# Side-chain edits in a minibinder against a mycobacterial anti-sigma factor antagonist

The target is an anti-sigma factor antagonist from Mycobacteriaceae, possibly a single domain of the protein. The site combines helical surface with neighboring loops, and the binder is an 84-residue helical minibinder. All structures and binding effects described here are predicted by computation, and none is measured.

Target sequence: MKTTVTVDPTTRSATVHLAGDLDFTTSEPFLTTVRRVLDDHPNLQKLRLDCTELSFCDSAGLSALLLVHRRTSAAGIDLRLDHRPPQLDRVLDVTGVLEHLTAPSGSDDAQDETVG

Starting binder sequence: PSALFERAAELLENFVGIDFFISRRERSERILRKLKGKSREEIKRFLRSRYRKLLLLIMPEAEEISDEEFDEILDRLVEIIRRA

The two are predicted to dock like this:
Amino acid sequence: MKTTVTVDPTTRSATVHLAGDLDFTTSEPFLTTVRRVLDDHPNLQKLRLDCTELSFCDSAGLSALLLVHRRTSAAGIDLRLDHRPPQLDRVLDVTGVLEHLTAPSGSDDAQDETVG
Amino acid sequence: PSALFERAAELLENFVGIDFFISRRERSERILRKLKGKSREEIKRFLRSRYRKLLLLIMPEAEEISDEEFDEILDRLVEIIRRA
């Protein structure tokens, strides 16, 4: 799997372009790349995973996506999964996480501590 | 069983479902063929080695699940594998 990163500081967004397979062999390098992007850009508002060239996702790939979502949510960063291929949508839909990973950030941002 | 046990079991059942039903590739087919010729304990050993780290990566609280409870989850997963 190949990843490339594009950062737009004016919108405080980063895009990670995925090409190939996200699976048991590629998930750790992918997570390392995302961690580096988040560490290098602490003021980020949005992280986009561009899935246009993503070919395959298995359980390790799903786990990596869930971990990215957890980390971005904890940091107040909106996660978007753009241009998802049908195979990825099928994986997300069957596991019941499609809405969770693709919902507008409002559902995650609704955790206002003042409301309790 | 505890809420933690059931959440971990559901997640692991989803992992097996993905790898052997939804995201089937030539490699997945070869793994499945190999497993179907194995004993229950051999299948459980494979599933433990493949999925325990993945579970703990995304659900660290699953460390609280005992080895006996995890073994019960593996029994459920074997039934899913054998239906594939």

Binder helix 1 lies along target residues F56 to S59 and Q87 to T95. Binder helix 3 meets target F24 and the helix running from S59 to R70. Each variant is made from, and compared with, the template, which is the best design so far.

## Y51Q

Binder Y51, in helix 3, rests against target F24. With glutamine here, computed binding goes down sharply. Q51 keeps no stable contact, binder R50 and L54 both lose F24, and L54 also loses target S59. The aromatic ring probably anchors a cluster that a flexible polar side chain cannot hold together.

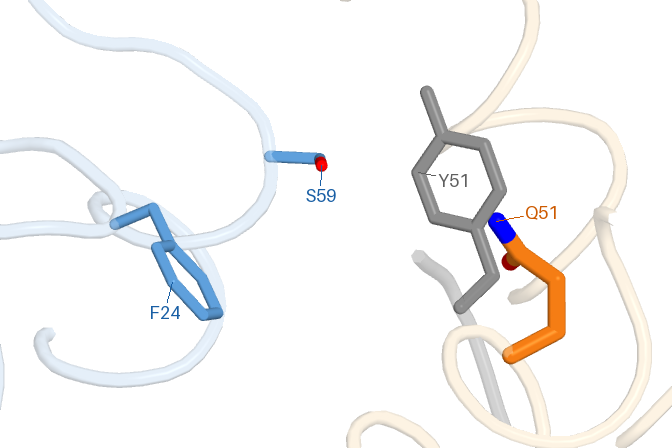
Y51Q near target F24 and S59, with the old side chain gray, the new one orange and target residues blue. Dashes in these pictures mark polar contacts in a single prediction; the description keeps to bonds found in a majority of the models.

## I18V and D19N

In binder helix 1, I18 touches target D58, S59, L62, V91 and T95. Binder D19 hydrogen-bonds to the side chain and backbone of S59, despite lying near the like charge of D58. The pair of edits is strongly disfavored by the calculation, and no reliable binding pose emerges. Reduced nonpolar bulk or altered hydrogen bonding could each be responsible.

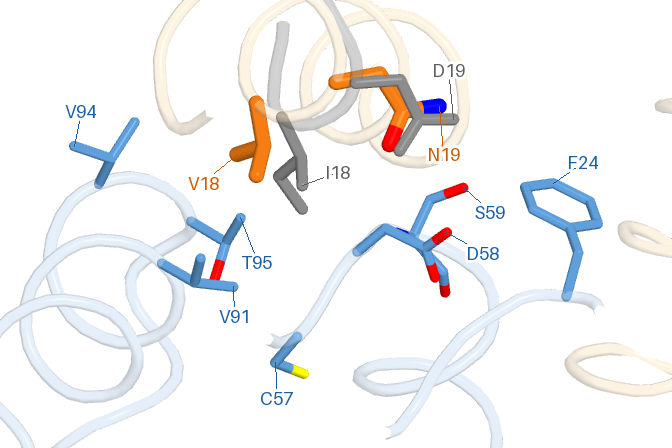
I18V and D19N, laid onto the template's pose, near target D58, S59, V91 and T95.

## S23K and R50Y

Binder S23, at the end of helix 1, contacts target F56 and hydrogen-bonds to Q87 and the C57 backbone. Binder R50, in helix 3, leans on target F24. Together the edits are expected to reduce affinity. The binder shifts: K23 only grazes F56, while Y50 hydrogen-bonds to target S59 and the A60 backbone. Binder L11 and F15 gain contacts, but these apparently fail to offset the losses, which include the serine's bonds and the salt bridge from binder R25 to target D21.

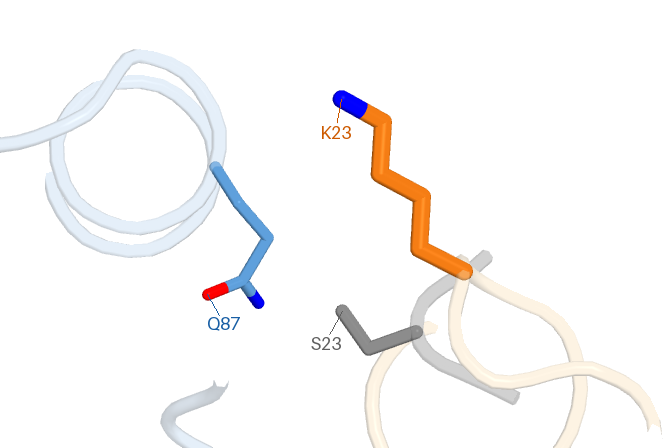
S23K near target Q87, with the old binder laid onto the new pose.

## D19H and S23Q

Binder D19 and S23 supply helix 1's hydrogen bonds to target S59, C57 and Q87. Replacing both is expected to hurt greatly, and the variant cannot be placed with confidence. The larger side chains may not fit where short ones reach the target backbone, though their effects cannot be separated.

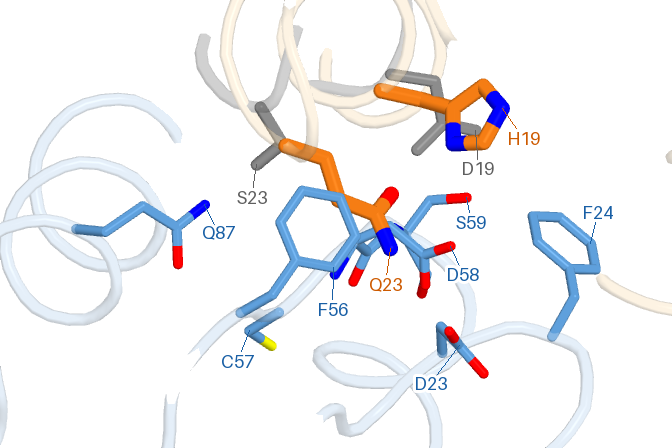
D19H and S23Q, laid onto the template's pose, near target C57, S59 and Q87.

## R25L

Binder R25, in the loop after helix 1, forms a salt bridge with target D21 and lies against F56. Leucine lowers computed binding by a wide margin. L25 has no lasting contact, and the pose moves, breaking the bond from binder S23 to target C57 despite new contacts elsewhere. A branched nonpolar side chain may be poorly suited to this loop.

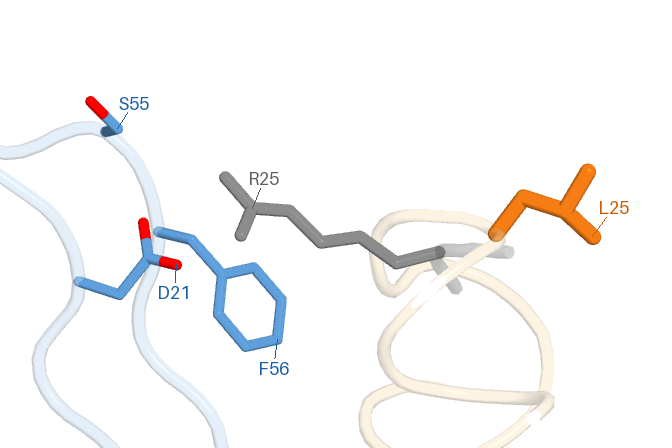
R25L near target D21, S55 and F56.

## F15E

Binder F15, in helix 1, sits against target S59. The calculation heavily disfavors glutamate and yields no dependable pose. The edit removes a broad nonpolar surface and adds negative charge near an already acidic region, either of which could unsettle the interface.

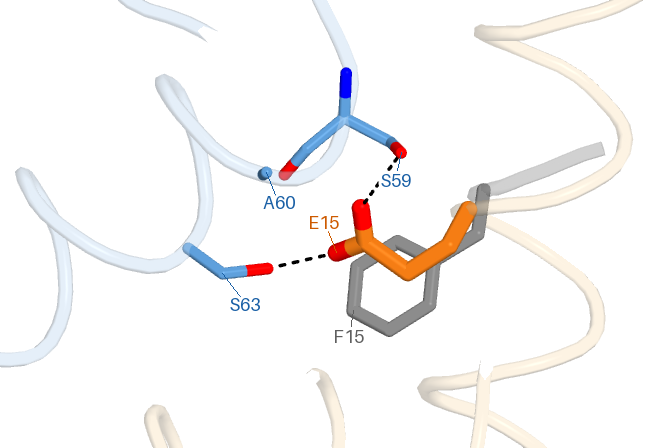
F15E near target S59, A60 and S63.

## D19G

This edit removes the binder side chain that hydrogen-bonds to target S59 beside D58. Computed binding falls steeply, and the pose is uncertain. The aspartate's bonds probably outweigh its repulsion from D58, although glycine may also weaken helix 1.

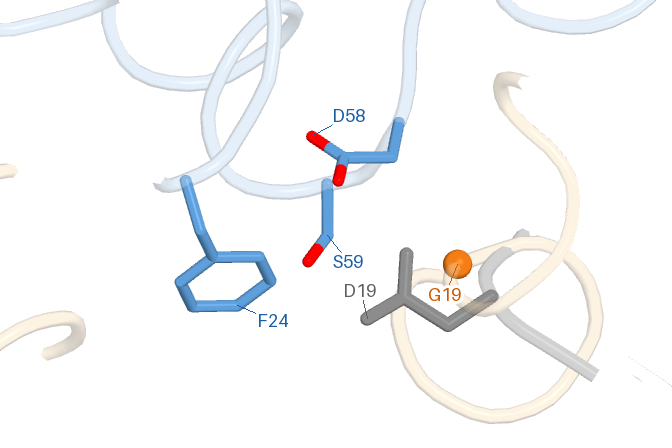
D19G, laid onto the template's pose, near target F24, D58 and S59.

## R27N and R50I

Binder R27, in helix 2, just brushes target T25, and binder R50 contacts target F24. This combination is expected to hurt. N27 gains a hydrogen bond to T25 and I50 retains F24, but the binder shifts and its I18 loses target D58, V91 and T95. That loss plausibly outweighs the gains, which include binder I31 on F24 and K53 on target L67.

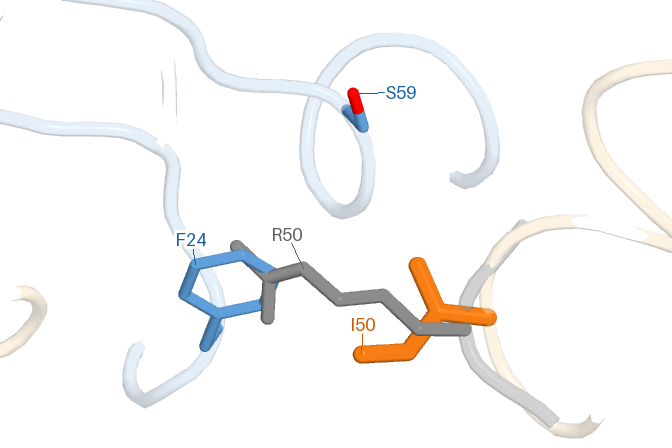
R50I near target F24 and S59, with the old binder laid onto the new pose.

## R24K

Binder R24 is a loop residue with no persistent target contact. Computed binding is essentially unchanged with lysine. K24 likewise stays clear of the target and keeps the positive charge, so the template is retained.

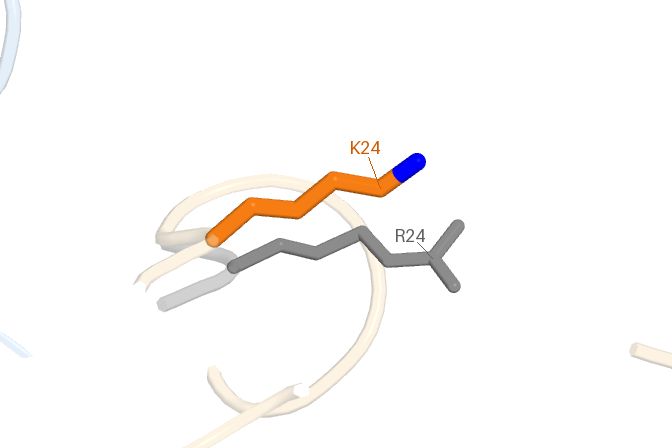
R24K, with no target residue close enough to be drawn.

## I58V

Binder I58, in helix 3, touches target S63 and L66, and its backbone hydrogen-bonds to R70. Valine is expected to enhance affinity, and this variant becomes the template. V58 keeps all three interactions, while binder P60 in helix 4 now meets R70. Having one less carbon may let this end of the binder settle more snugly.

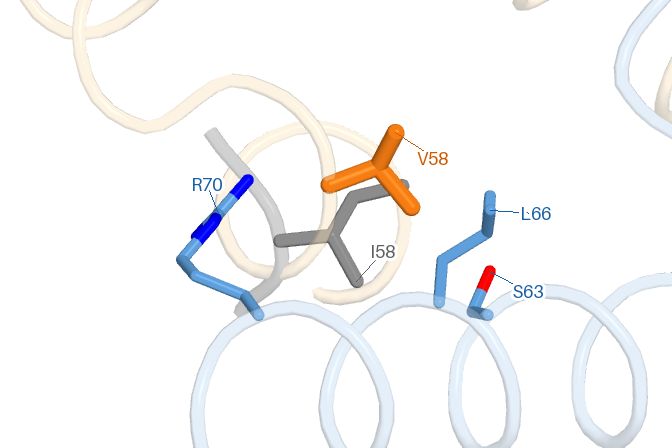
I58V near target S63, L66 and R70.

## R25S and R27K

Binder R25 engages target D21 and F56, while R27 has no stable contact in the current template. Computed binding goes up, and both edits are carried forward. S25 keeps F56 without the salt bridge, and K27 lightly touches target T25. The contacts do not explain the gain, and neither edit can be credited alone. They do suggest that the lost salt bridge is not the whole explanation for R25L.

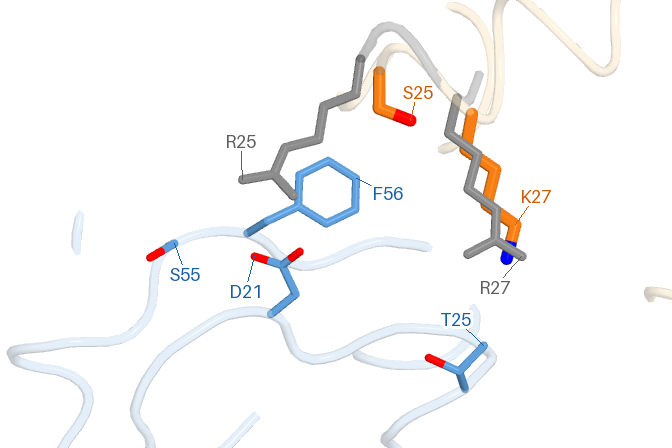
R25S and R27K near target D21, T25 and F56.

## S23V

Binder S23 uses a small polar side chain to engage target F56, C57 and Q87. Valine is disfavored by the calculation. It keeps the F56 contact but neither hydrogen bond, which points to the serine hydroxyl as the useful feature.

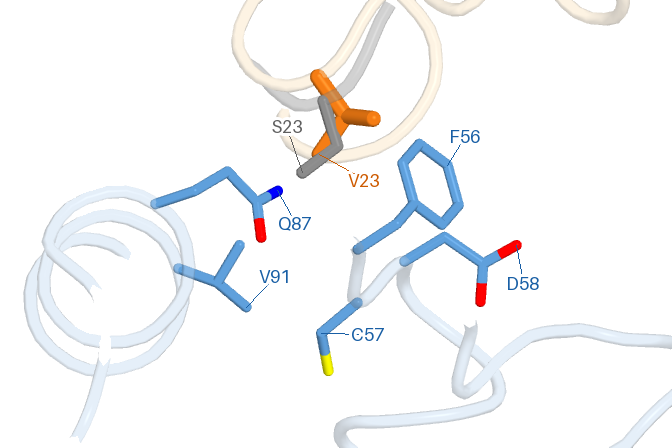
S23V near target F56, C57 and Q87.

## I18L

In the current template, binder I18 contacts target D58 and V91. Its isomer leucine is expected to reduce affinity substantially. L18 also reaches target S59 and T95, yet binder F15 loses S59, I22 loses V94 and S23 loses its bond to Q87. The different branching probably displaces neighboring residues, so broader contact at one position costs fit along the helix.

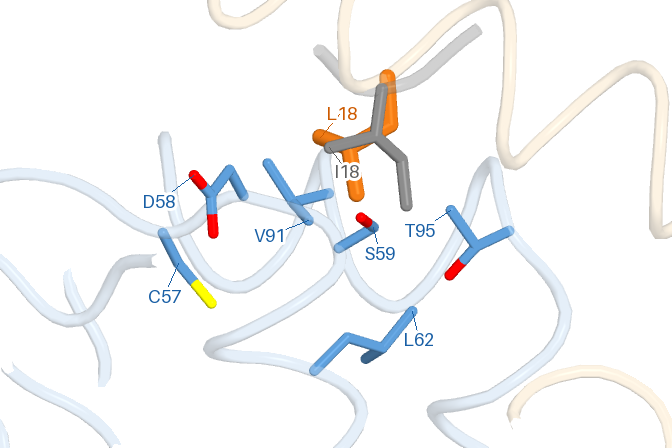
I18L near target D58, S59, V91 and T95.

## S23A and R50H

Binder S23 bonds to target C57 and Q87, and binder R50 rests on target F24. A large drop in computed binding follows the two edits. A23 retains only F56, while H50 leaves F24 for target S59 and A60, hydrogen-bonding to S59. In the shifted pose, binder L54 loses F24 and A60. Both the missing hydroxyl and the disturbed helix 3 packing may contribute.

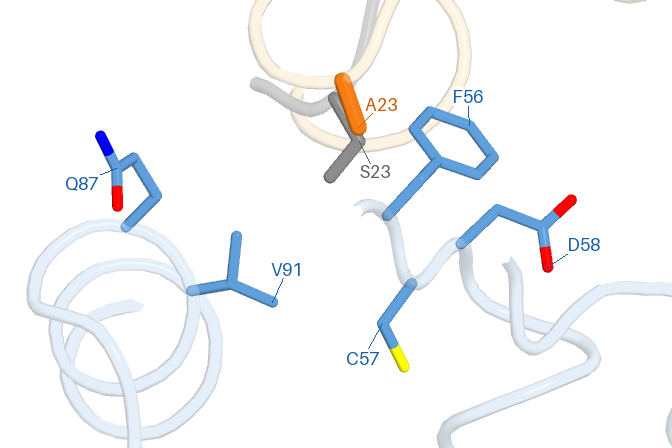
S23A near target F56, C57 and Q87.

## S25R and V58I

Binder S25 touches target F56, and binder V58 meets target S63, L66 and R70. Restoring both starting residues is expected to hurt considerably. R25 forms salt bridges with target D21 and D23, but I58 lacks the L66 contact and binder P60 loses R70. The added charge pairs apparently do not compensate for a poorer fit.

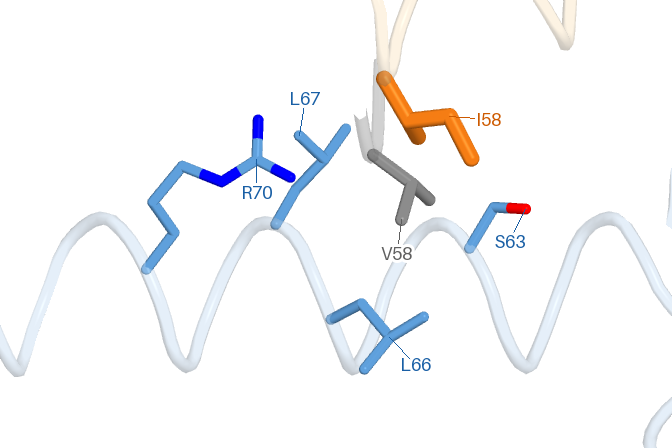
V58I near target S63, L66 and R70.

## N14K and S25R

Binder N14, in helix 1, lies against target T95, and binder S25 against F56. The calculation strongly disfavors this pair. K14 adds target V94 and R25 regains the D21 salt bridge, so the contacts offer no explanation for the decline.

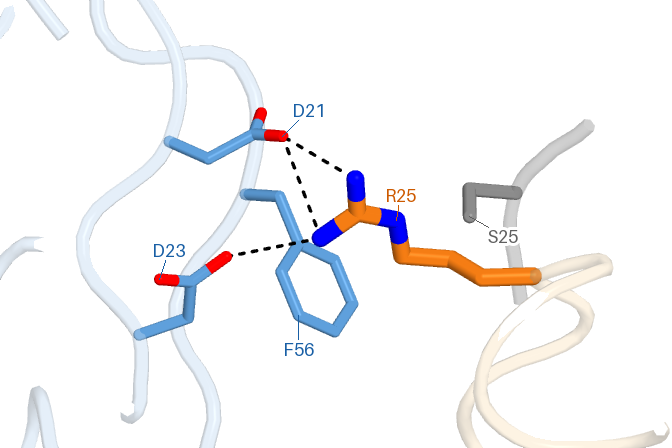
S25R near target D21, D23 and F56.

## V58Y

Binder V58 fits against target S63 and L66, with its backbone bonded to R70. Computed binding goes down markedly with tyrosine. Y58 keeps only L66. The ring is probably too bulky for the close approach that the backbone bond requires, consistent with valine's advantage over isoleucine.

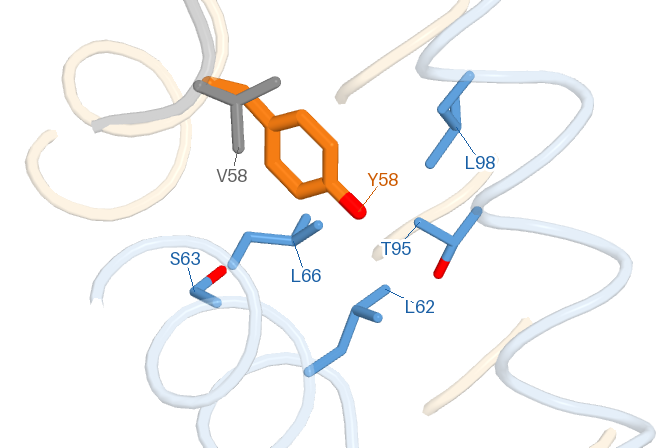
V58Y near target L62, S63 and L66, with the old binder laid onto the new pose.

## S23Q and S25R

Binder S23 and S25 both touch target F56, and S23 also bonds to C57 and Q87. These edits are expected to reduce affinity greatly. Q23 keeps the C57 bond and reaches target V91 but loses Q87, while R25 pairs with target D21 and binder P60 loses R70. Every variant restoring R25 fares poorly, which casts suspicion on it, but each also carries another edit.

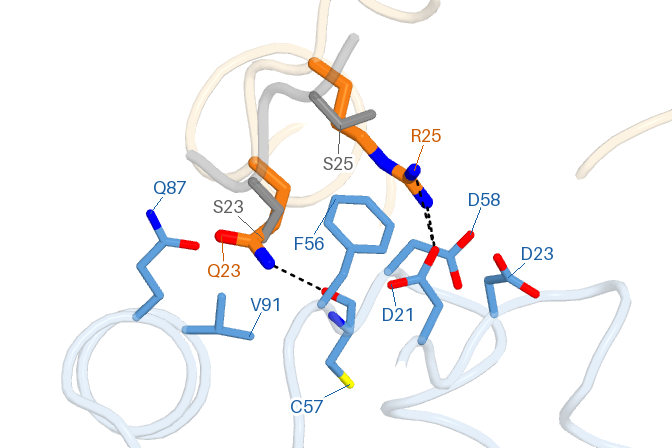
S23Q and S25R near target D21, F56, C57 and Q87.

## N14H

Binder N14 contacts target T95. Histidine is expected to leave affinity about the same, and the template stays. H14 preserves the T95 contact. Binder P60 loses target R70 at no evident cost, suggesting that this contact alone does not account for the benefit of V58.

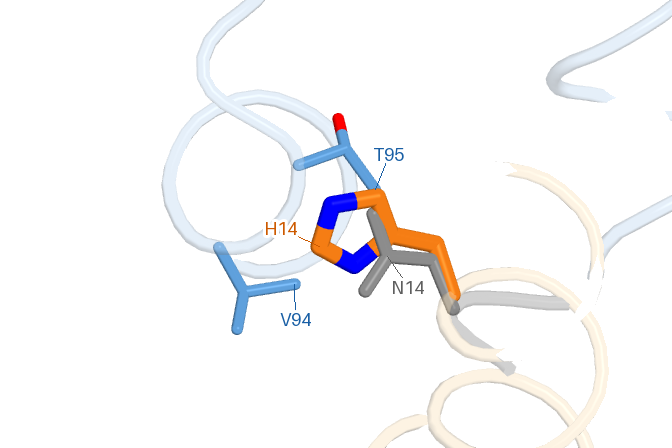
N14H near target V94 and T95.

## The resulting design

The best design carries R25S, R27K and I58V. Its computed binding is far above that of the starting binder, and its interface is predicted with confidence.

Final binder sequence: PSALFERAAELLENFVGIDFFISRSEKSERILRKLKGKSREEIKRFLRSRYRKLLLLVMPEAEEISDEEFDEILDRLVEIIRRA

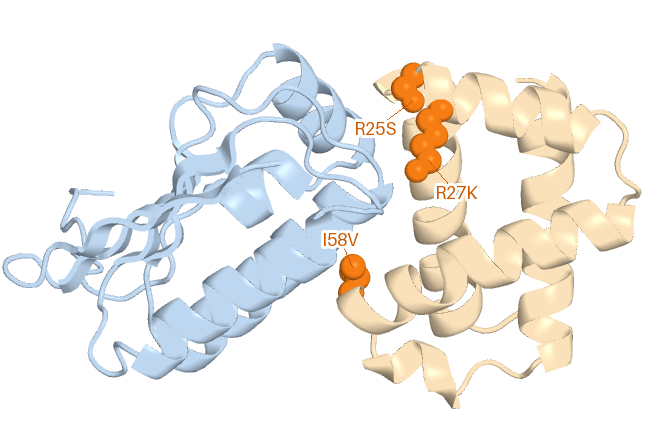
The final complex, with the target pale blue, the binder pale orange and side chains that differ from the start as orange spheres.

## What the target wants from a binder

On binder helix 1, the predictions favor aromatic F15 against target S59, isoleucine at 18 against target D58 and V91, and short hydrogen-bonding residues at 19 and 23. Binder D19 engages S59, and binder S23 links target C57 and Q87. On helix 3, they favor aromatic Y51 against target F24 and compact V58 against target S63 and L66. Binder I22, L54 and L57 add nonpolar packing but are not varied here.

Binder S25 with K27 is favored as a pair, while H14 and K24 are tolerated. The predictions argue against glutamate at 15, leucine at 18 or 25, glycine at 19, glutamine at 51, bulk at 58 and loss of the hydroxyl at 23. Replacements of binder R50 appear only in disfavored pairs, so its role remains uncertain. Overall, the calculation favors preserving the fit of both helices over adding salt bridges or extra contacts.